An arginine stands out from a strand of coenzyme PQQ synthesis protein D (PqqD) from Chloracidobacterium, a positive charge beside a patch of hydrophobic side chains. This surface is the target of a 118-residue nanobody. All structures and binding effects described here come from computation, not from measurement.

Target sequence: MNRALIPKHVIVRSVADEAILLNLTTEHYYGLDSVAYSMLRQATSCPTLQDALAALLDEYEVEPERLQQDFNALLEQLQQANLIEIVPPDPVSSDSPPAAAPIS

Starting nanobody: QVQLVETGGGLVQPGGSLKLSCAASGSIFRILAMGWYRQAPGKQRELVATMVGDDFILSEDSVKGRFTISRDNAKNTVYLQMNSLKPEDTAVYYCNAVIRDEEAYEYWGQGTQVTVSS

Here is the predicted structure of the unmutated complex.
Amino acid sequence: MNRALIPKHVIVRSVADEAILLNLTTEHYYGLDSVAYSMLRQATSCPTLQDALAALLDEYEVEPERLQQDFNALLEQLQQANLIEIVPPDPVSSDSPPAAAPIS
Amino acid sequence: QVQLVETGGGLVQPGGSLKLSCAASGSIFRILAMGWYRQAPGKQRELVATMVGDDFILSEDSVKGRFTISRDNAKNTVYLQMNSLKPEDTAVYYCNAVIRDEEAYEYWGQGTQVTVSS
């Protein structure tokens, strides 16, 4: 039962429902459209990836298997690009309250 | 150590134009991103426009078509051309940059006031 977090070396810039991620280590940047950014927000804000997927299924009217495939594919791509880390659940994310979230 | 200095703010009538400039100085190896945020009284700071790398621009929908971000790499300077200004554009505008010296850090300017009022 894992969750995602955005590491220190990644800067997130967002406006409305789109975002860009800047990897400070590689100096590469990655654009996220509205669906991909929603997936990232849920994966980093929910207690678990399972909870994130459940929230996404409530938000989008798509086949559950397709959404799960797209969600997992996005997370794998972001992890391989070192834009997220998949970690065990942290029941107390006190070091990053919502006001300190990487929304800029 | 890097400093960001904004210029170009002021008082302007609705429909008018202003051009903001922000120059970065100090120990600069590479600028990874430069852009503009704004904060109106009683509101949270919001992204206006940013240029990431040399070619990716992200901008707030309410300013698209009216504001244009540009950069002069030789001067380490970012500009915001603001046209068709409206009273709701009134805010303190802050320069923001992500700049690598030995490591990359985020920097903020002191802000410049833009007031749109008849």

Numbering is sequential along each chain and follows no antibody scheme. Each variant is made from the best design so far, called the reference, and compared with it.

## Variant 1: D54E, V98F, D101T

In the starting nanobody, V98 of CDR3 rests against target I11 and L22, while D54 and D101 make no lasting contact. Binding with D54E, V98F and D101T is predicted to improve, and all three are carried forward.

F98 lies against target I11, R13 and L24, E54 grazes target Y29, and T101 stays free. Binder V52, F56 and L58 also gain contacts with target L22, G31 and E18, respectively. The larger ring plausibly fills the hydrophobic patch better, though its effect is not isolated.

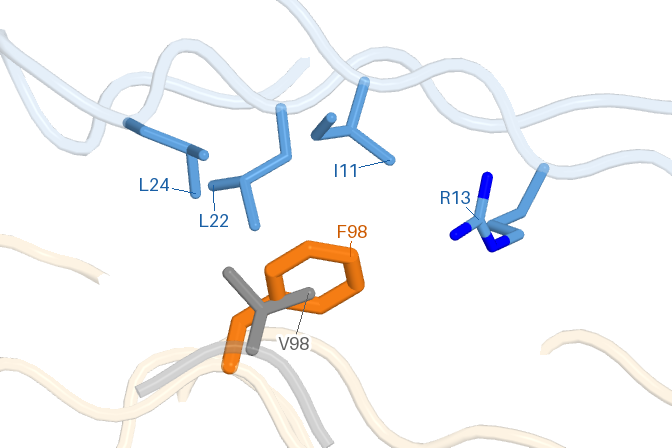
V98F with target I11, R13, L22 and L24, showing the old side chain in gray, the new one in orange and target residues in blue. The close-ups each come from a single predicted structure, whose polar contacts are dashed; only those that persist from model to model count as bonds in the text.

## Variant 2: L58A, S59A, E106Y

In CDR2, L58 covers target S14, V15, E18 and A19, and S59 brushes V15. In CDR3, E106 forms a salt bridge with target R13. For binding to the target, L58A with S59A and E106Y is predicted to be detrimental.

The nanobody docks differently: A58 has no steady partner, A59 grazes target E27, and Y106 lies on target Y29, hydrogen-bonding to the backbone of target Y29 and Y30. Losing either the leucine's bulk or the charge pair could be responsible.

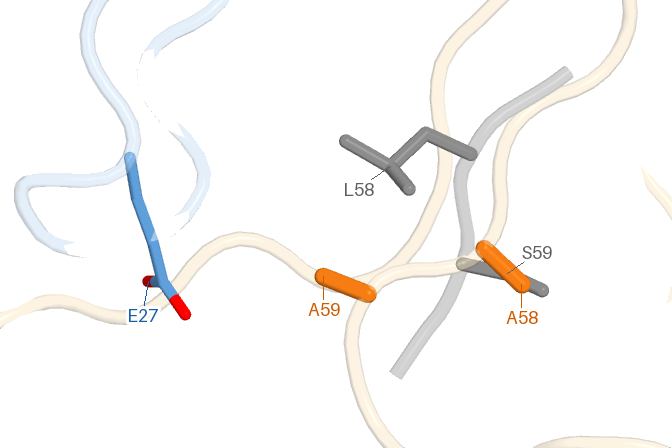
L58A and S59A with target E27, the old binder superimposed on the new pose.

## Variant 3: D55G, F98R, R100G

Binder D55 hydrogen-bonds to target Y29, and F98 contacts target I11, R13 and L24. Binder R100 pairs with target E27 and hydrogen-bonds to the backbone of target L24. With D55G, F98R and R100G, predicted affinity sinks far below the reference.

No reliable bound arrangement emerges. Likely liabilities are a positive charge placed near target R13 and the removal of R100's polar links.

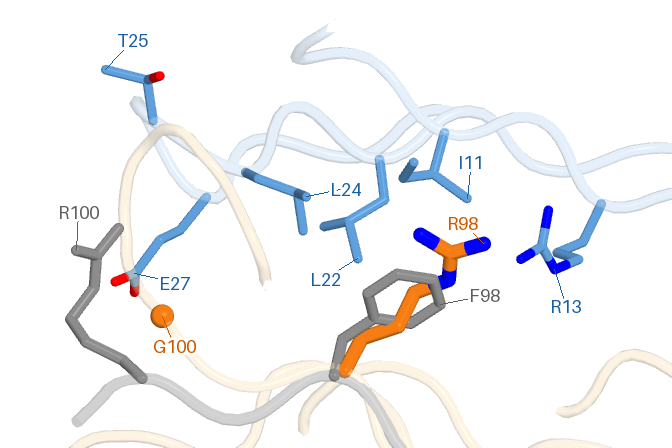
F98R and R100G overlaid on the earlier pose, with target I11, R13, L22, L24, T25 and E27.

## Variant 4: L58V, E106W

Binder L58 sits on the target strands around V15, and binder E106 pairs with target R13. Given L58V and E106W, the variant is expected to fall short of the reference in binding.

The pose changes, putting V58 on target L22 and W106 on target Y29. These hydrophobic contacts apparently do not make up for those lost.

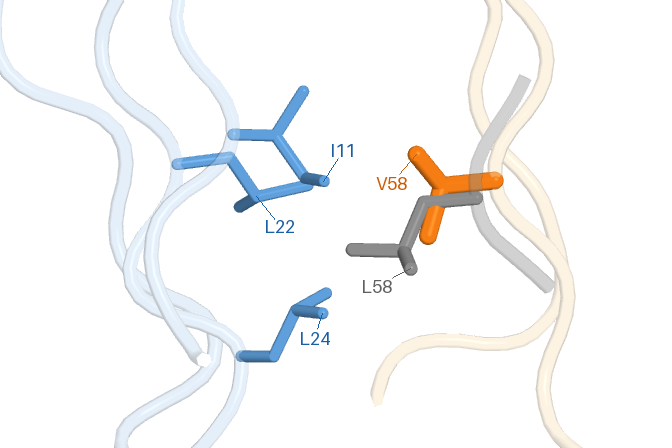
L58V with target I11, L22 and L24, the old binder superimposed on the new pose.

## Variant 5: E106I

A single substitution replaces the binder's acidic partner for target R13. Binding with E106I is predicted to worsen.

The nanobody again shifts, and I106 only skims target Y29. Tyrosine, tryptophan and isoleucine here all accompany a changed pose, suggesting that the salt bridge helps set the binder's orientation.

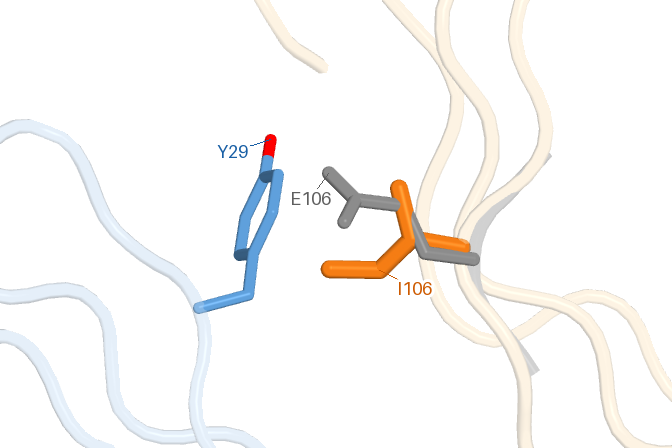
E106I with target Y29, the old binder superimposed on the new pose.

## Variant 6: R30K, E106H

R30 in CDR1 forms a salt bridge with target E27, as binder E106 does with target R13. For binding, R30K with E106H is computed to be strongly detrimental.

The binder cannot be placed with confidence. Histidine offers R13 no negative charge, and lysine, though still positive, may not reproduce arginine's geometry. Their shares of the loss are unknown.

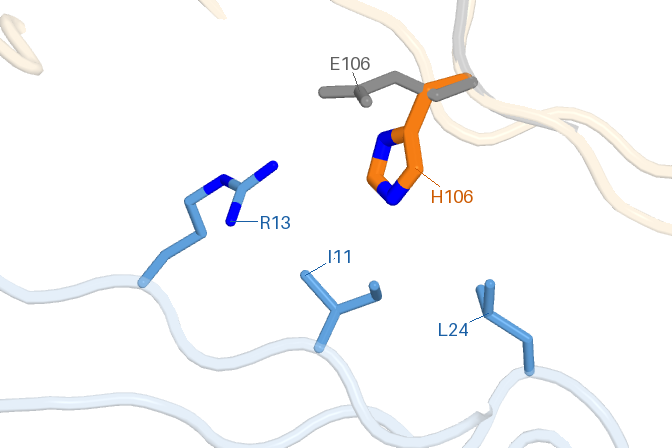
E106H overlaid on the earlier pose, with target I11, R13 and L24.

## Variant 7: F56V

F56 in CDR2 nestles against target I20, Y29 and G31. The F56V variant's modelled affinity drops below the reference.

Its docking is uncertain. Target G31 has no side chain and so leaves room for a flat ring, a space that valine is probably too short to fill.

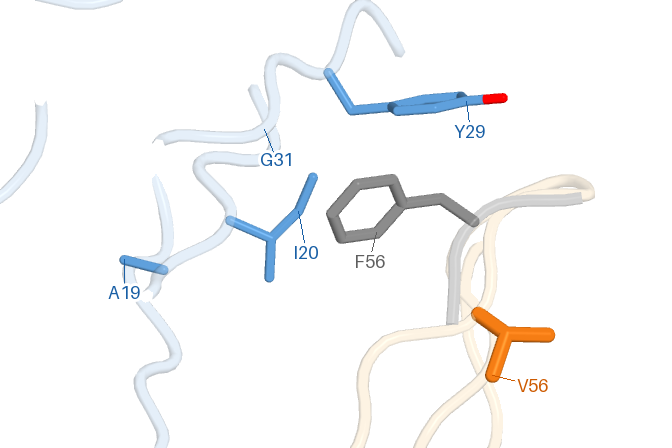
F56V overlaid on the earlier pose, with target A19, I20, Y29 and G31.

## Variant 8: F56W

The same binder ring, lying over target I20, Y29 and G31, is now enlarged. Given F56W, the variant is expected to bind less well than the reference.

Again no dependable pose results. With both a smaller and a larger residue faring worse, the spot seems to fit phenylalanine's size and shape.

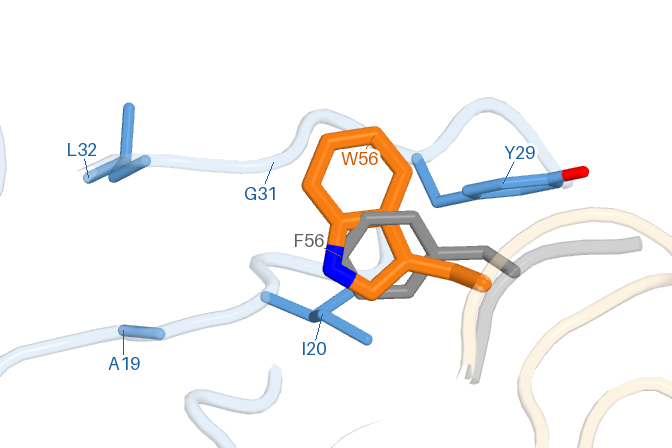
F56W with target A19, I20, Y29, G31 and L32.

## Variant 9: S59G

Binder S59 makes only glancing contact with target V15. Binding with S59G improves in the prediction, and this variant becomes the reference.

G59 still just brushes V15, but neighbouring L58 now also reaches target I20. Binder E60 loses its contact with V15, and binder D61 comes near the like charge of target E18. Glycine's flexibility may let L58 settle in well enough to outweigh these apparent costs.

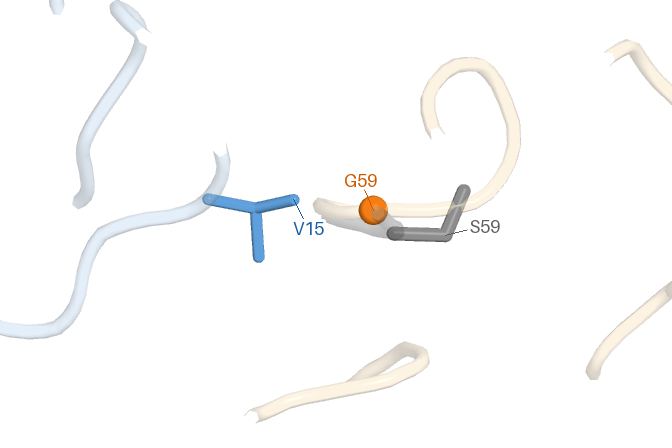
S59G with target V15.

## Variant 10: R30H, R100N

Both binder arginines form salt bridges with target E27, and R100 also bonds to the target backbone at L24. For binding to the target, R30H with R100N is predicted to be detrimental.

H30 makes a hydrogen bond to E27, while N100 hardly reaches it. Shorter, largely neutral side chains probably serve this carboxylate less well than arginines.

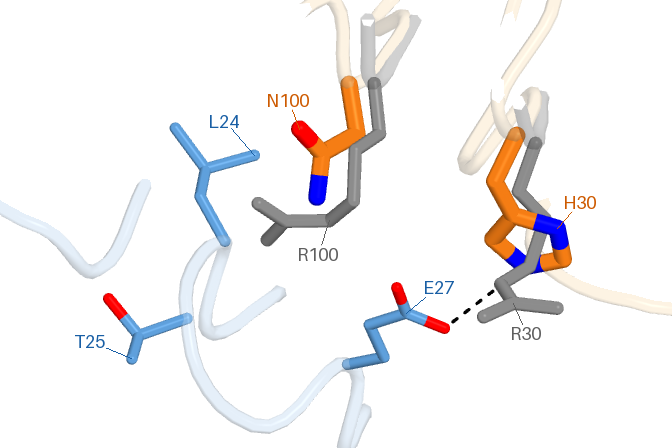
R100N and R30H with target L24, T25 and E27.

## Variant 11: L58G, F98S

Binder L58 now spans target S14, V15, E18, A19 and I20, and binder F98 covers target I11, R13 and L24. With L58G and F98S, computed affinity falls far below the reference.

No convincing complex forms in the model, plausibly because two large hydrophobic contacts disappear at once.

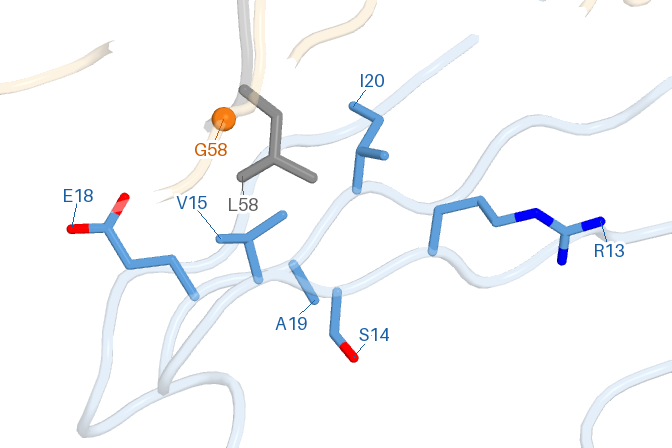
L58G overlaid on the earlier pose, with target R13, S14, V15, E18, A19 and I20.

## Variant 12: L58V

Here the only change is to the binder leucine that bridges the target strands carrying V15 and I20. Given L58V, the variant is expected to fall far short of the reference in binding.

Its placement is unresolved. Valine is hydrophobic too, but shorter and branched nearer the backbone, so leucine's reach and shape appear to matter.

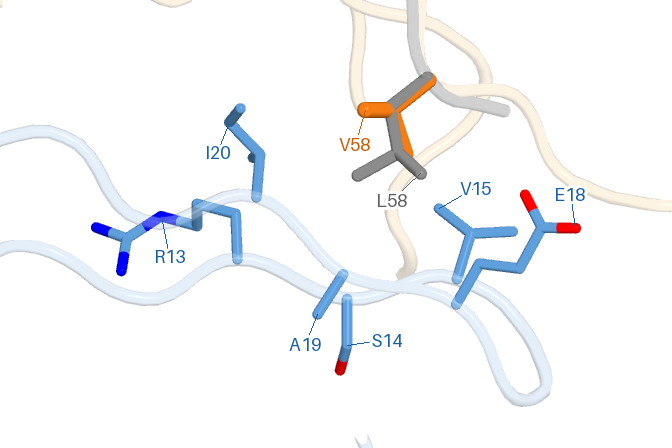
L58V overlaid on the earlier pose, with target R13, S14, V15, E18, A19 and I20.

## Variant 13: L32F, R100S

Binder L32 in CDR1 leans on target L24 and E27, the same residues that binder R100 engages. Binding with L32F and R100S is predicted to worsen sharply.

There is no trustworthy pose. Serine cannot keep the salt bridge, and phenylalanine may crowd this corner, but the two effects are not separated.

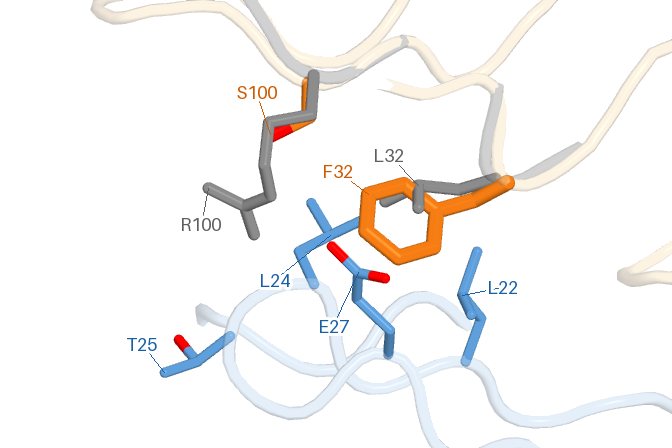
L32F and R100S overlaid on the earlier pose, with target L22, L24, T25 and E27.

## Variant 14: L32E, A104G

Binder L32 and A104 both touch target L24, and L32 also meets target E27. For binding, L32E with A104G is modelled as strongly detrimental.

The bound geometry is again unclear. The new glutamate may repel E27, while both substitutions would reduce the nonpolar cover over L24.

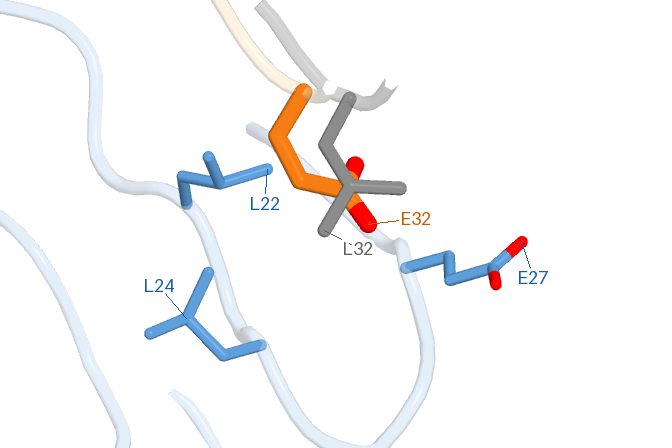
L32E with target L22, L24 and E27.

## Variant 15: G59V

Binder G59 lies at the edge of contact with target V15. The G59V variant's predicted affinity sinks below the reference.

V59 also only grazes V15, and binder D61 is no longer close to target E18, so the contacts do not explain the loss. A need for backbone freedom would fit glycine outperforming both serine and valine.

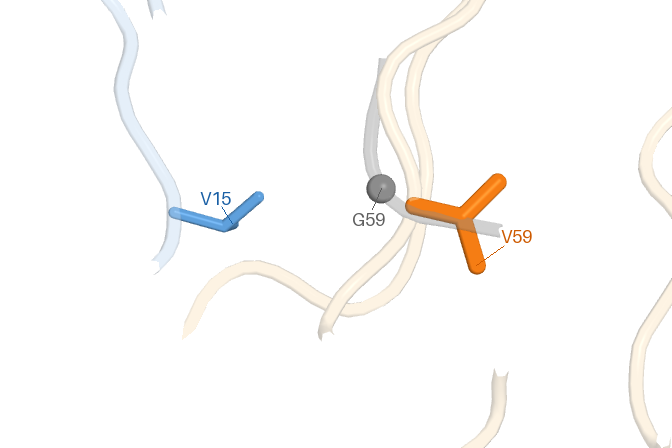
G59V with target V15.

## Variant 16: A33M, D55G

In the reference, A33 of CDR1 scarcely reaches target L22, and D55 of CDR2 now only skims target Y29. Given A33M and D55G, the variant is expected to surpass the reference in binding, and both substitutions are kept.

M33 presses against L22, while G55 has no steady contact. Binder E54 gains a backbone hydrogen bond with target Y29, and binder L32 loses touch with target L24. Methionine may fill spare room and glycine may let CDR2 adjust, but neither is tested alone. The result also suggests that D55G was not the main problem in variant 3.

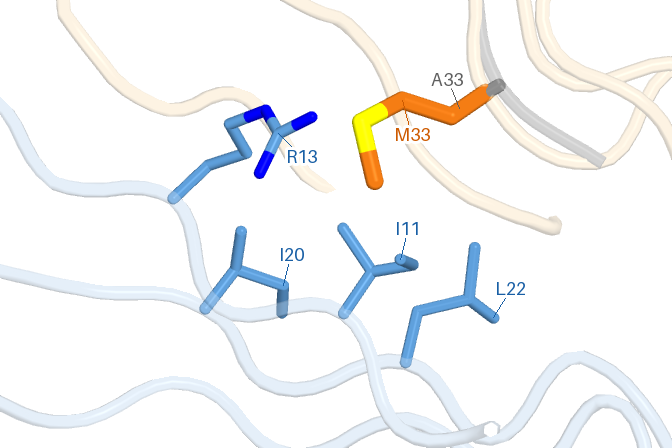
A33M with target I11, R13, I20 and L22.

## The resulting design

Variant 16 is the best overall, carrying A33M, D54E, D55G, S59G, V98F and D101T. It is predicted to bind far better than the starting nanobody, with moderate confidence in the modelled interface.

Final sequence: QVQLVETGGGLVQPGGSLKLSCAASGSIFRILMMGWYRQAPGKQRELVATMVGEGFILGEDSVKGRFTISRDNAKNTVYLQMNSLKPEDTAVYYCNAFIRTEEAYEYWGQGTQVTVSS

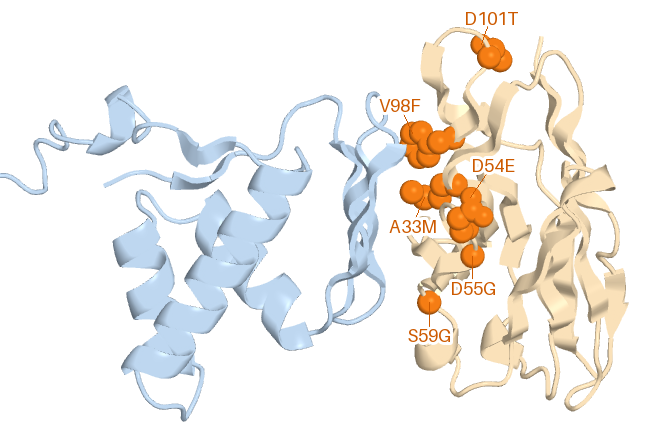
The whole final complex, with the target in pale blue, the binder in pale orange and side chains that differ from the start as orange spheres.

## What this target wants

The predictions favor a closely fitted hydrophobic centre. Single substitutions support leucine at binder position 58, across the target strands around V15 and I20, and phenylalanine at 56, over target I20, Y29 and G31. Combined substitutions point to an aromatic ring at 98, against target I11, R13 and L24, and methionine at 33, on target L22.

Around that centre they favor complementary charges: glutamate at binder position 106 for target R13 and, on less direct evidence, arginines at 30 and 100 for target E27. Glycine is preferred at binder position 59 and accepted at 55.

Changes to avoid are shortening L58, resizing F56, putting valine at 59 and removing the charge at 106. Polar residues at 98, and glutamate or phenylalanine at binder position 32, also look unfavorable, though they appear only alongside other substitutions.